Designing a minibinder against a Chloroflexota nucleotidyltransferase domain

The starting design is a helical, 72-residue minibinder that rests its second and third helices against a nucleotidyltransferase domain-containing protein from Chloroflexota.

Target: MTTEREAQLEALLRTLIERVKPEKVVLFGSYADDTATPQSDIDLLVILESDLRRDRRQEMISRALRPRRVPVDILAYTPAEVETCMANPASFVRHILTTGKIIYERHTERMVGESMG

Starting design: SKAIKAMRRVLRELVEKEIKAGKKLTLDDFPDLFDEAYKIVKKKYGITFKILSRAYKLLRKLFEEVVKAQNQ

The two are predicted to dock like this:
């Protein structure tokens, strides 16, 4: 991933944390495996508590990330939905969680700051 | 890729079955149908996560067209 793309991802993540307050964010797809092109989406699995239907969660998050220069594809799951997915060996979301890159986790945020001190 | 073509074929069959049963599909139905198609195809094809991710994005777009068509 280039330095410019790293900065774009970091800015998106900061906005996501501030406006959406997710429990966890997982990067997957071409950005996670360093095969992204200028036409590639940033693919994010966003785990958050929500009473909305999934399509409404994904729309809300996409709106919260505007304006942006890079296309973003959002999958938005609750922790309970993730637990159901993890029980299914064929679940795409399970594969994201086992092979994707965790780029934010609420509890880890404090541990990162602590270890740098 | 042969795996993505197989995924598309199986997903189409699953979608057609749901429509024939009278179900009005929404975008929220896609993940379970995709996972079922993958379950079937993985028995015959080795599929990397990279190929699976590409299949997910392609097939979701095709599925969106099916959902739009039901709303006509």
């Amino acid at each position: 991933m280039t330095t410019e793309r790293e900065a774009q991802l970091e800015a998106l993540l900061r906005t996501l944390i501030e406006r959406v307050k997710p429990e966890k964010v997982v990067l997957f797809g071409s950005y996670a495996d360093d095969t992204a092109t200028p036409q590639s989406d940033i693919d994010l699995l966003v785990i958050l508590e929500s009473d909305l239907r999934r399509d409404r969660r994904q729309e809300m998050i996409s709106r919260a990330l505007r304006p942006r220069r890079v296309p973003v594809d959002i999958l938005a799951y609750t922790p309970a939905e993730v637990e159901t997915c993890m029980a299914n060996p064929a679940s795409f979301v399970r594969h994201i969680l086992t092979t994707g890159k965790i780029i934010y986790e609420r509890h880890t945020e404090r541990m990162v700051g602590e270890s740098m001190g | 890729s042969k795996a993505i073509k197989a995924m598309r074929r199986v997903l189409r069959e699953l979608v057609e079955k749901e429509i024939k049963a009278g179900k009005k599909l929404t975008l929220d139905d896609f993940p379970d149908l995709f996972d079922e198609a993958y379950k079937i195809v993985k028995k015959k094809y080795g599929i990397t996560f990279k190929i699976l991710s590409r299949a997910y994005k392609l097939l979701r777009k095709l599925f969106e067209e099916v959902v739009k068509a039901q709303n006509q």

From helix 2, the binder's F34, D35, Y38 and K39 cover the target's A90, S91, F92 and H95, while its D28 meets the target's D55. From helix 3, F49, L52, S53 and Y56 gather around the target's F92, and K57 and R60 form salt bridges with the target's D41, D43 and D73.

All structures here are computed, and each outcome reflects how a structure prediction model rates the interface, with nothing measured. Every candidate is built from, and compared with, the best design so far.

Q: What happens when the binder takes F34L and Y56V?

A: The modelled interface deteriorates sharply, with no reliable placement of the binder. Both original rings lie against the target's F92, and Y56 also touches its L75. The smaller replacements probably leave this hydrophobic patch poorly covered.

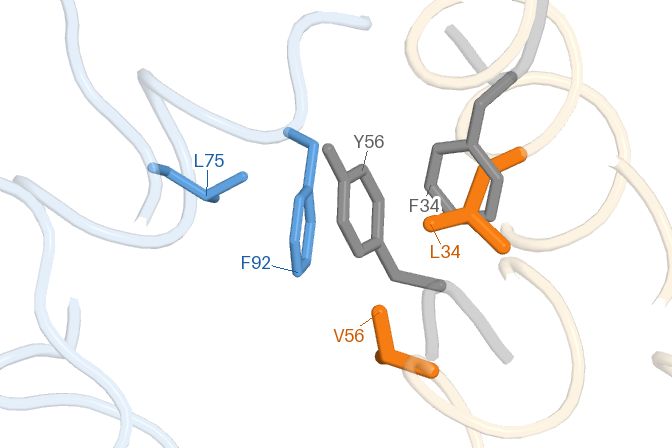
F34L and Y56V near the target's L75 and F92, with old side chains gray, new ones orange and target residues blue. In every panel, a dashed line is a polar contact in that particular model; a bond that most other predictions lack is treated as absent in the text.

Q: How do D28N and Y56H fare?

A: Predicted binding is stronger, and both edits carry forward. D28 holds a negative charge beside the target's D55. Neutral N28 keeps the packing and backbone hydrogen bond there, and adds another hydrogen bond to D55. H56 touches the target's L75 and F92 as tyrosine does. Relief of repulsion is a plausible cause, though H56 may contribute.

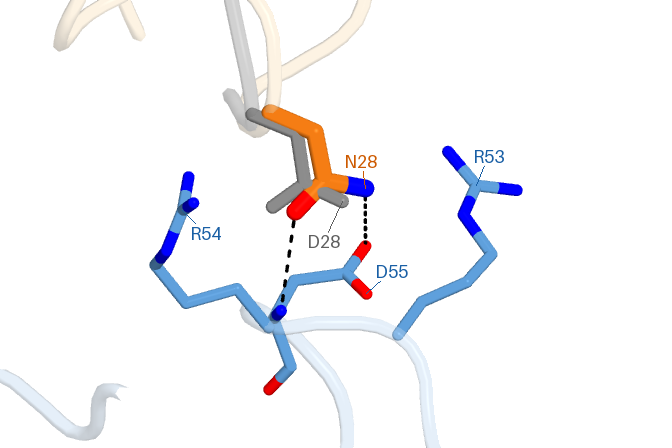
D28N beside the target's R53, R54 and D55.

Q: What follows from N28H and F49M?

A: This candidate is far inferior by the score. H28 loses the hydrogen bonds to the target's D55. F49 nestles among the target's F28, F92, H95, I96 and T99, whereas M49 retains only H95, suggesting that a flexible chain fills this pocket less well than a ring. New packing between the binder's P31 and the target's R54 does not compensate.

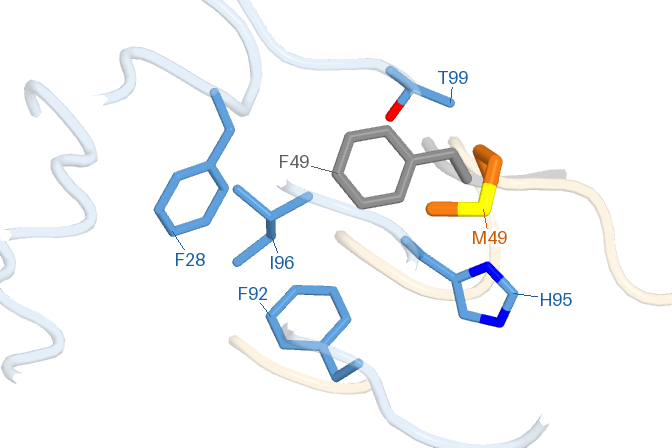
F49M among the target's F28, F92, H95, I96 and T99.

Q: What do P31V and Y38F do in helix 2?

A: Predicted binding is much weaker. V31 packs against the target's R54, which proline only grazes, and F38 still lies on the target's A90 and H95. These contacts do not explain the drop, though removing a proline or a hydroxyl could matter in other ways.

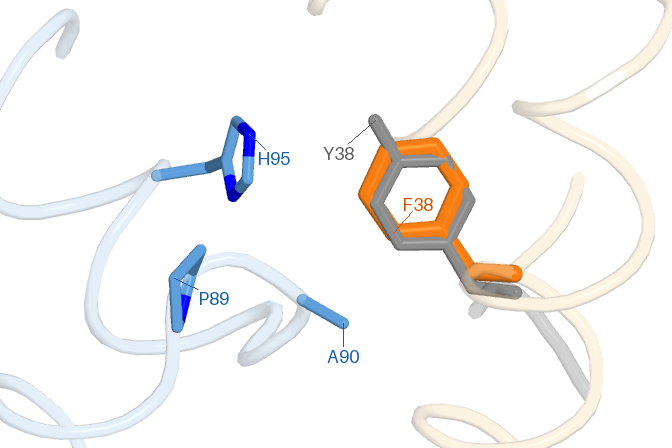
Y38F near the target's P89, A90 and H95.

Q: How does the design respond to F34Y and K39I?

A: It is predicted to bind much worse. Y34 stays on the target's F92 and I39 on its A90, but the binder's D35 slips off A90. An added hydroxyl or a branched side chain may disturb how helix 2 sits against this loop.

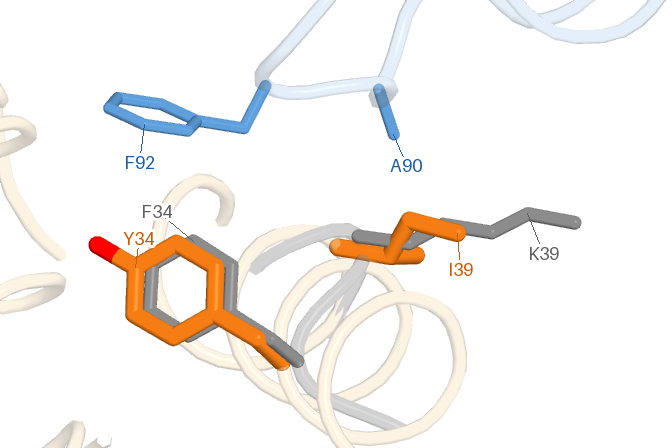
F34Y and K39I by the target's A90 and F92.

Q: What is the effect of N28D with K42H?

A: The modelled interface deteriorates. Restoring aspartate puts like charges together at the target's D55, this time without hydrogen bonds or packing. K42 only brushes the target's P89, and H42 has no lasting contact. Position 28 is the likelier cause, although the edits are not separated.

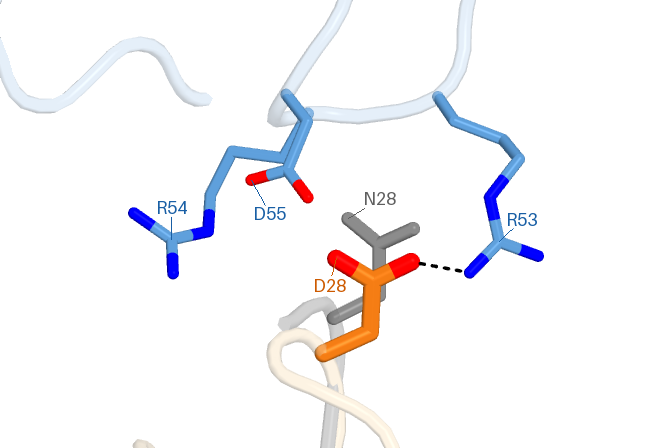
N28D next to the target's R53, R54 and D55.

Q: Where do N28T and F49Y lead?

A: The candidate is far inferior by the score, and its position on the target is uncertain. Threonine lacks the amide that N28 offers the target's D55, while tyrosine brings a hydroxyl to the largely hydrophobic pocket around the target's F28 and I96. Either could be responsible.

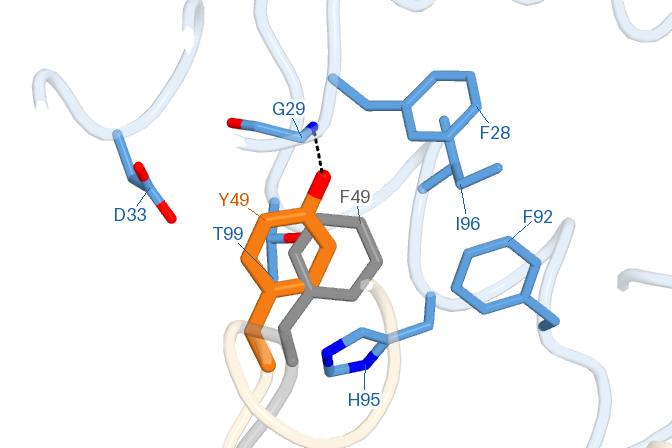
F49Y with the target's F28, F92, H95, I96 and T99.

Q: What comes of K39F and K57Q?

A: Predicted binding becomes far weaker. F39 keeps lysine's contact with the target's A90, but neutral Q57 gives up the salt bridges to the target's D41 and D43. This acidic patch probably needs a positive partner.

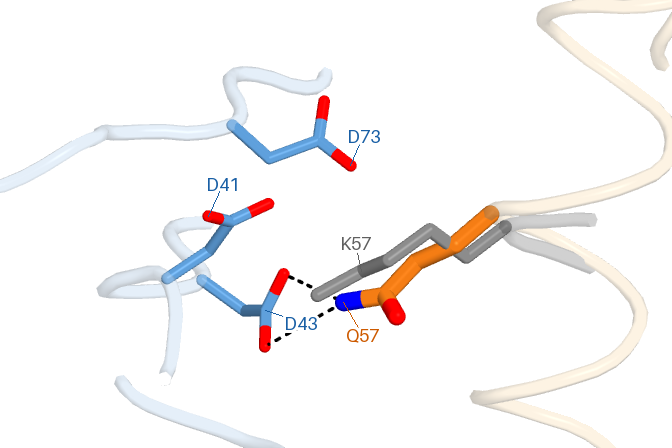
K57Q facing the target's D41, D43 and D73.

Q: How do S53A and K57E play out in helix 3?

A: The modelled interface deteriorates greatly. A53 touches the target's F92 just as serine does. E57 replaces the salt bridges with a negative charge near the target's D41, making repulsion a likely explanation.

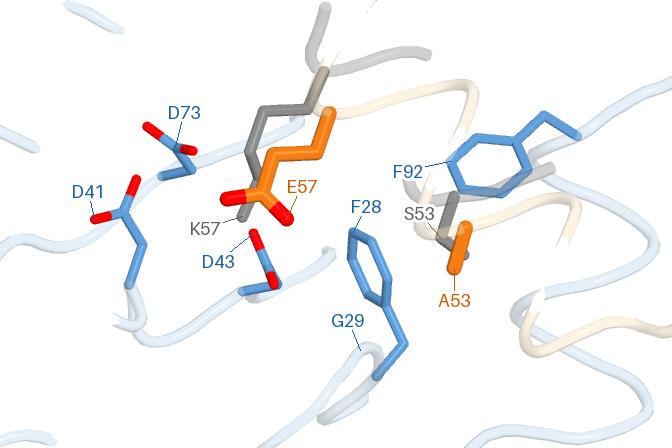
S53A and K57E near the target's F92, D41, D43 and D73.

Q: What about D35E and K50F?

A: This candidate is predicted to bind far worse, and the model finds no convincing pose. D35 fits against the target's A90 and S91 and hydrogen-bonds to the backbone of its F92. Glutamate keeps the charge but may be too long for that arrangement. K50 hardly reaches the target's D33 and T35, yet a harmful effect of F50 remains possible.

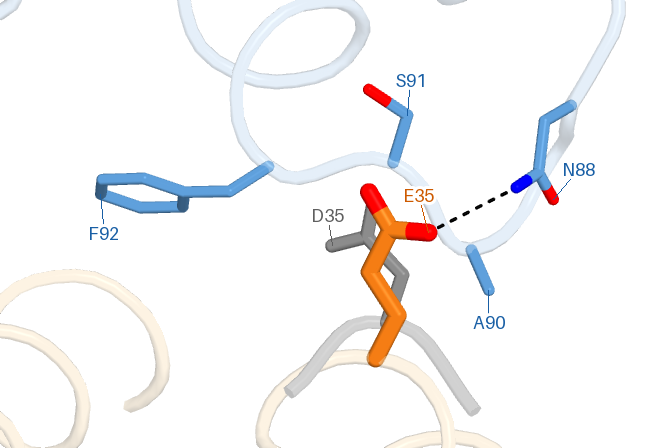
D35E at the target's N88, A90, S91 and F92.

Q: What results from P31D and K57R?

A: Predicted binding is much weaker. D31 gains a salt bridge to the target's R54 and a hydrogen bond to its Y77, and the binder's N28 gains one to the R54 backbone. R57 bridges the target's D43 and D73 instead of D41 and D43. The added contacts do not account for the outcome; losing D41 or the proline's backbone constraint might.

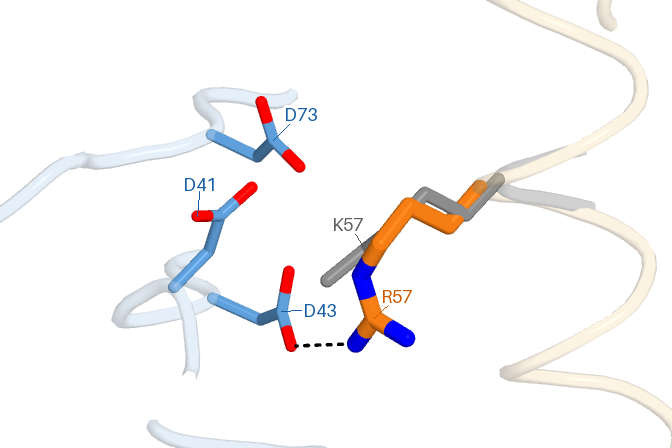
K57R among the target's D41, D43 and D73.

Q: How does the binder do with D35L and F49V?

A: It is greatly inferior by the score, with no dependable binding pose. Leucine's side chain cannot hydrogen-bond to the target's F92 backbone, and valine is probably too short to fill the pocket that F49 occupies.

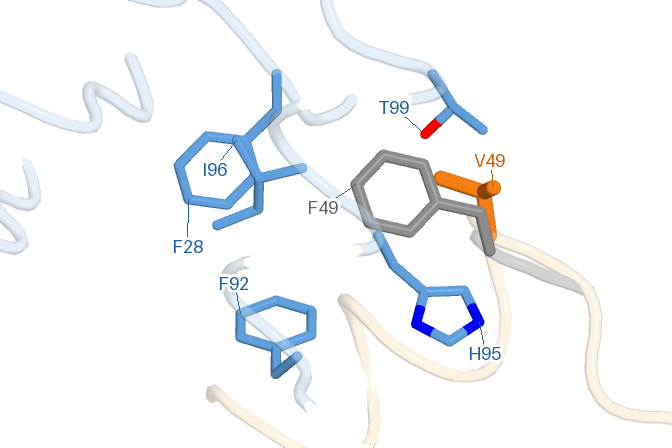
F49V, laid onto the earlier design's pose, among the target's F28, F92, H95, I96 and T99.

Q: What changes with L52M and S53V?

A: The modelled interface improves, and this becomes the best design so far. M52 preserves leucine's contacts with the target's F92 and H95. V53 keeps serine's contact with F92 and also reaches the target's F28. A small hydrophobic side chain plausibly suits these aromatic neighbours better than a hydroxyl, but the gain belongs to the pair of edits.

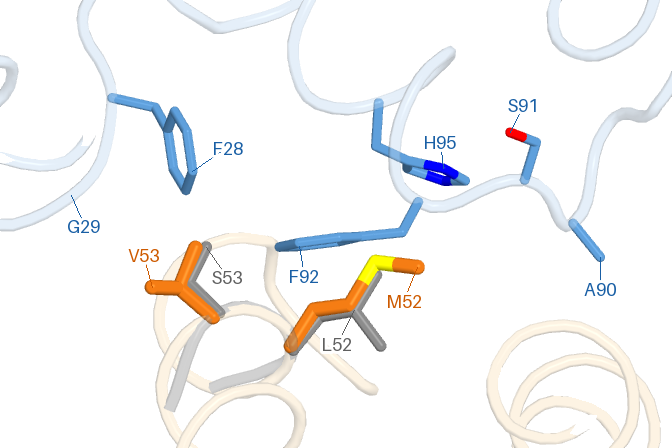
L52M and S53V against the target's F28, F92 and H95.

Q: How do N28R and K50Y compare?

A: They make predicted binding far weaker. Arginine might seem a natural partner for the target's D55, but R28 loses those hydrogen bonds and lies against the target's positively charged R53. Y50, like lysine, scarcely meets the target's D33 and T35, so position 28 is the clearer suspect.

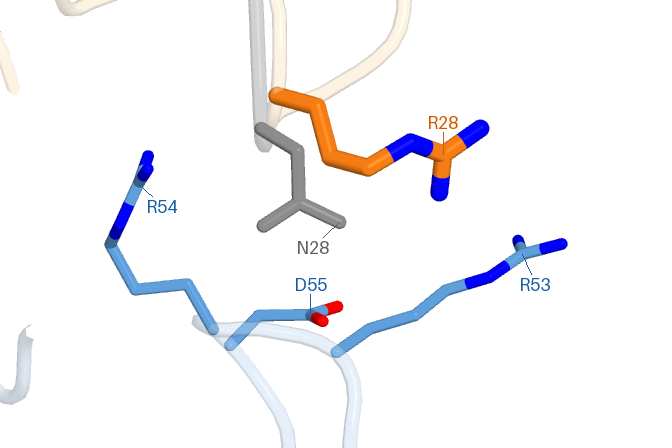
N28R alongside the target's R53, R54 and D55.

Q: What happens with D35F and R60S?

A: The modelled interface deteriorates severely, leaving the pose unresolved. Phenylalanine is bulky and cannot reproduce D35's hydrogen bond to the target's F92 backbone. In the best design so far, R60 only skims the target around D73, though serine also removes its positive charge.

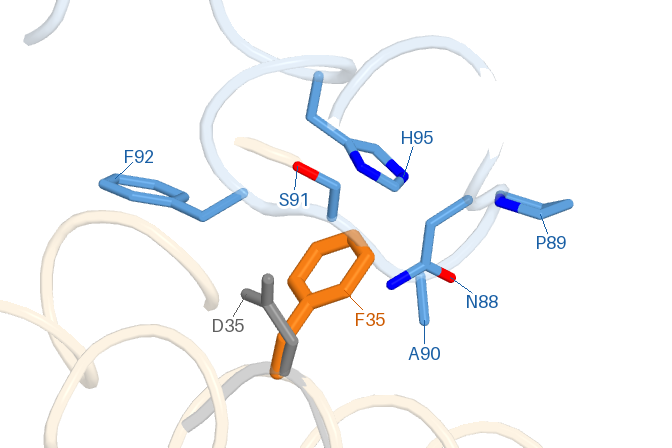
D35F, laid onto the earlier design's pose, by the target's A90, S91 and F92.

Q: What do K42R and V53F bring?

A: The candidate is predicted to bind much worse. R42 gains a hydrogen bond to the target's P89 backbone, and the binder's K57 adds a salt bridge to the target's D73. However, F53 keeps the target's F28 while losing its F92, and the binder's Y38 loses a hydrogen bond it now has with the target's H95. A ring at 53 may crowd this region.

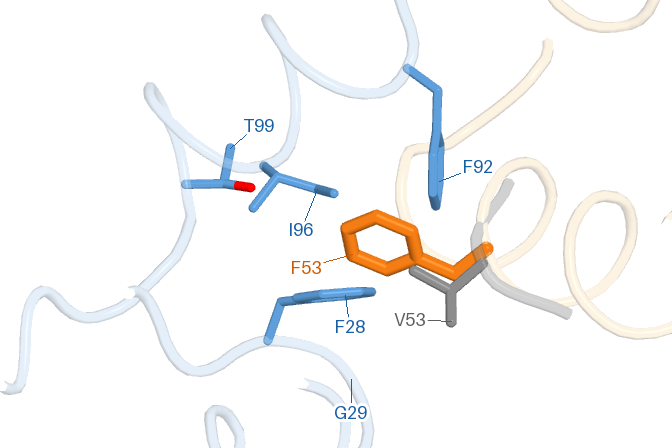
V53F near the target's F28, G29, F92 and I96.

Q: What is the outcome of M52R and R60N?

A: The result is far inferior by the score. R52 stays on the target's F92 and hydrogen-bonds to its H95 and A90 backbone. Meanwhile, the binder's Y38 loses hold of H95, its N28 stops packing on the target's D55, and N60 makes no consistent contact. Arginine may gain its bonds by displacing Y38.

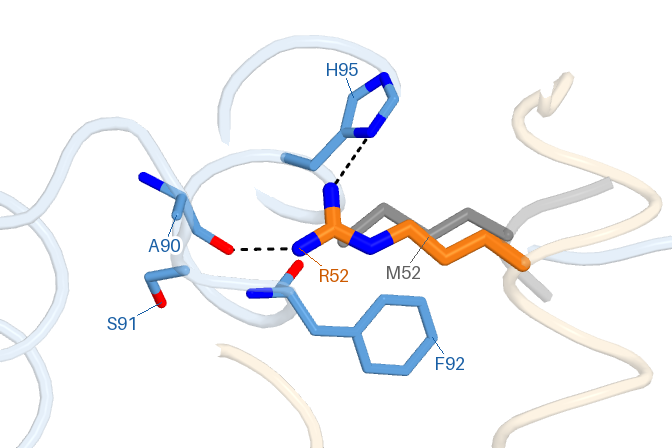
M52R beside the target's A90, S91, F92 and H95.

Q: How do D35S and K57M turn out?

A: Predicted binding is much weaker, and the binder cannot be placed with confidence. Serine may be too short to replace D35 at the target's F92 backbone, and uncharged methionine cannot form salt bridges with the target's D41 and D43.

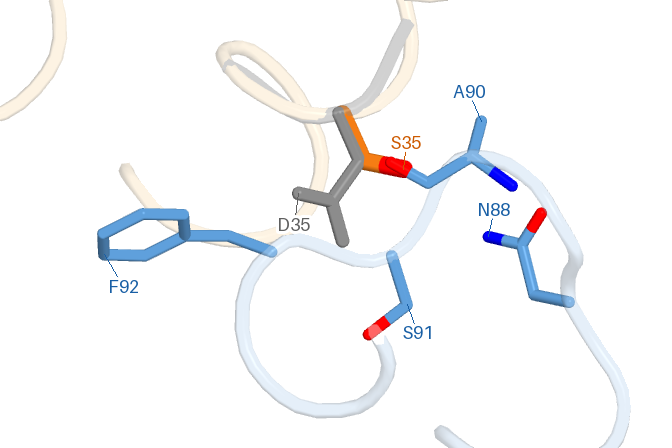
D35S, laid onto the earlier design's pose, near the target's N88, A90, S91 and F92.

The best design overall carries D28N, L52M, S53V and Y56H. Its interface is confidently modelled, and it is predicted to bind far better than the starting design.

Final design: SKAIKAMRRVLRELVEKEIKAGKKLTLNDFPDLFDEAYKIVKKKYGITFKIMVRAHKLLRKLFEEVVKAQNQ

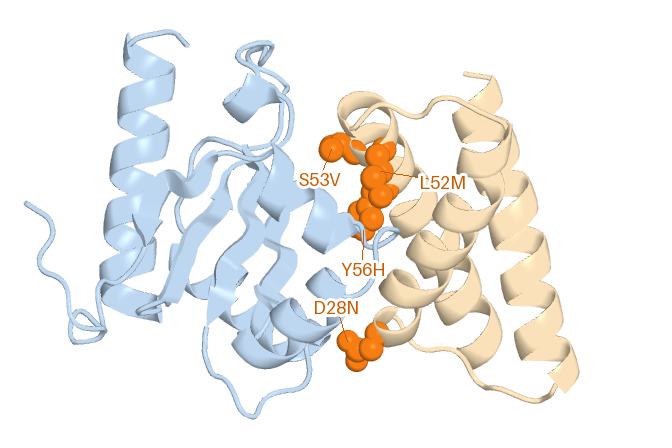
The final complex, with the target pale blue, the binder pale orange and side chains that differ from the start as orange spheres.

Because edits come in pairs, the lessons for individual positions are inferences. The predictions favor close packing around the target's F92: phenylalanine at binder positions 34 and 49, methionine at 52, compact valine at 53 and a ring such as histidine at 56. The binder's Y38 and K39 extend this surface over the target's H95 and A90.

Around that core, they favor asparagine at 28 for the target's D55, aspartate at 35 for its F92 backbone, and lysine at 57 for its D41 and D43. They argue against replacing F49, D35, K57 or P31, placing either charge at 28, or introducing arginine at 52 or a bulky ring at 53. Extra hydrogen bonds and salt bridges are no guarantee of stronger predicted binding, especially when existing contacts shift to accommodate them.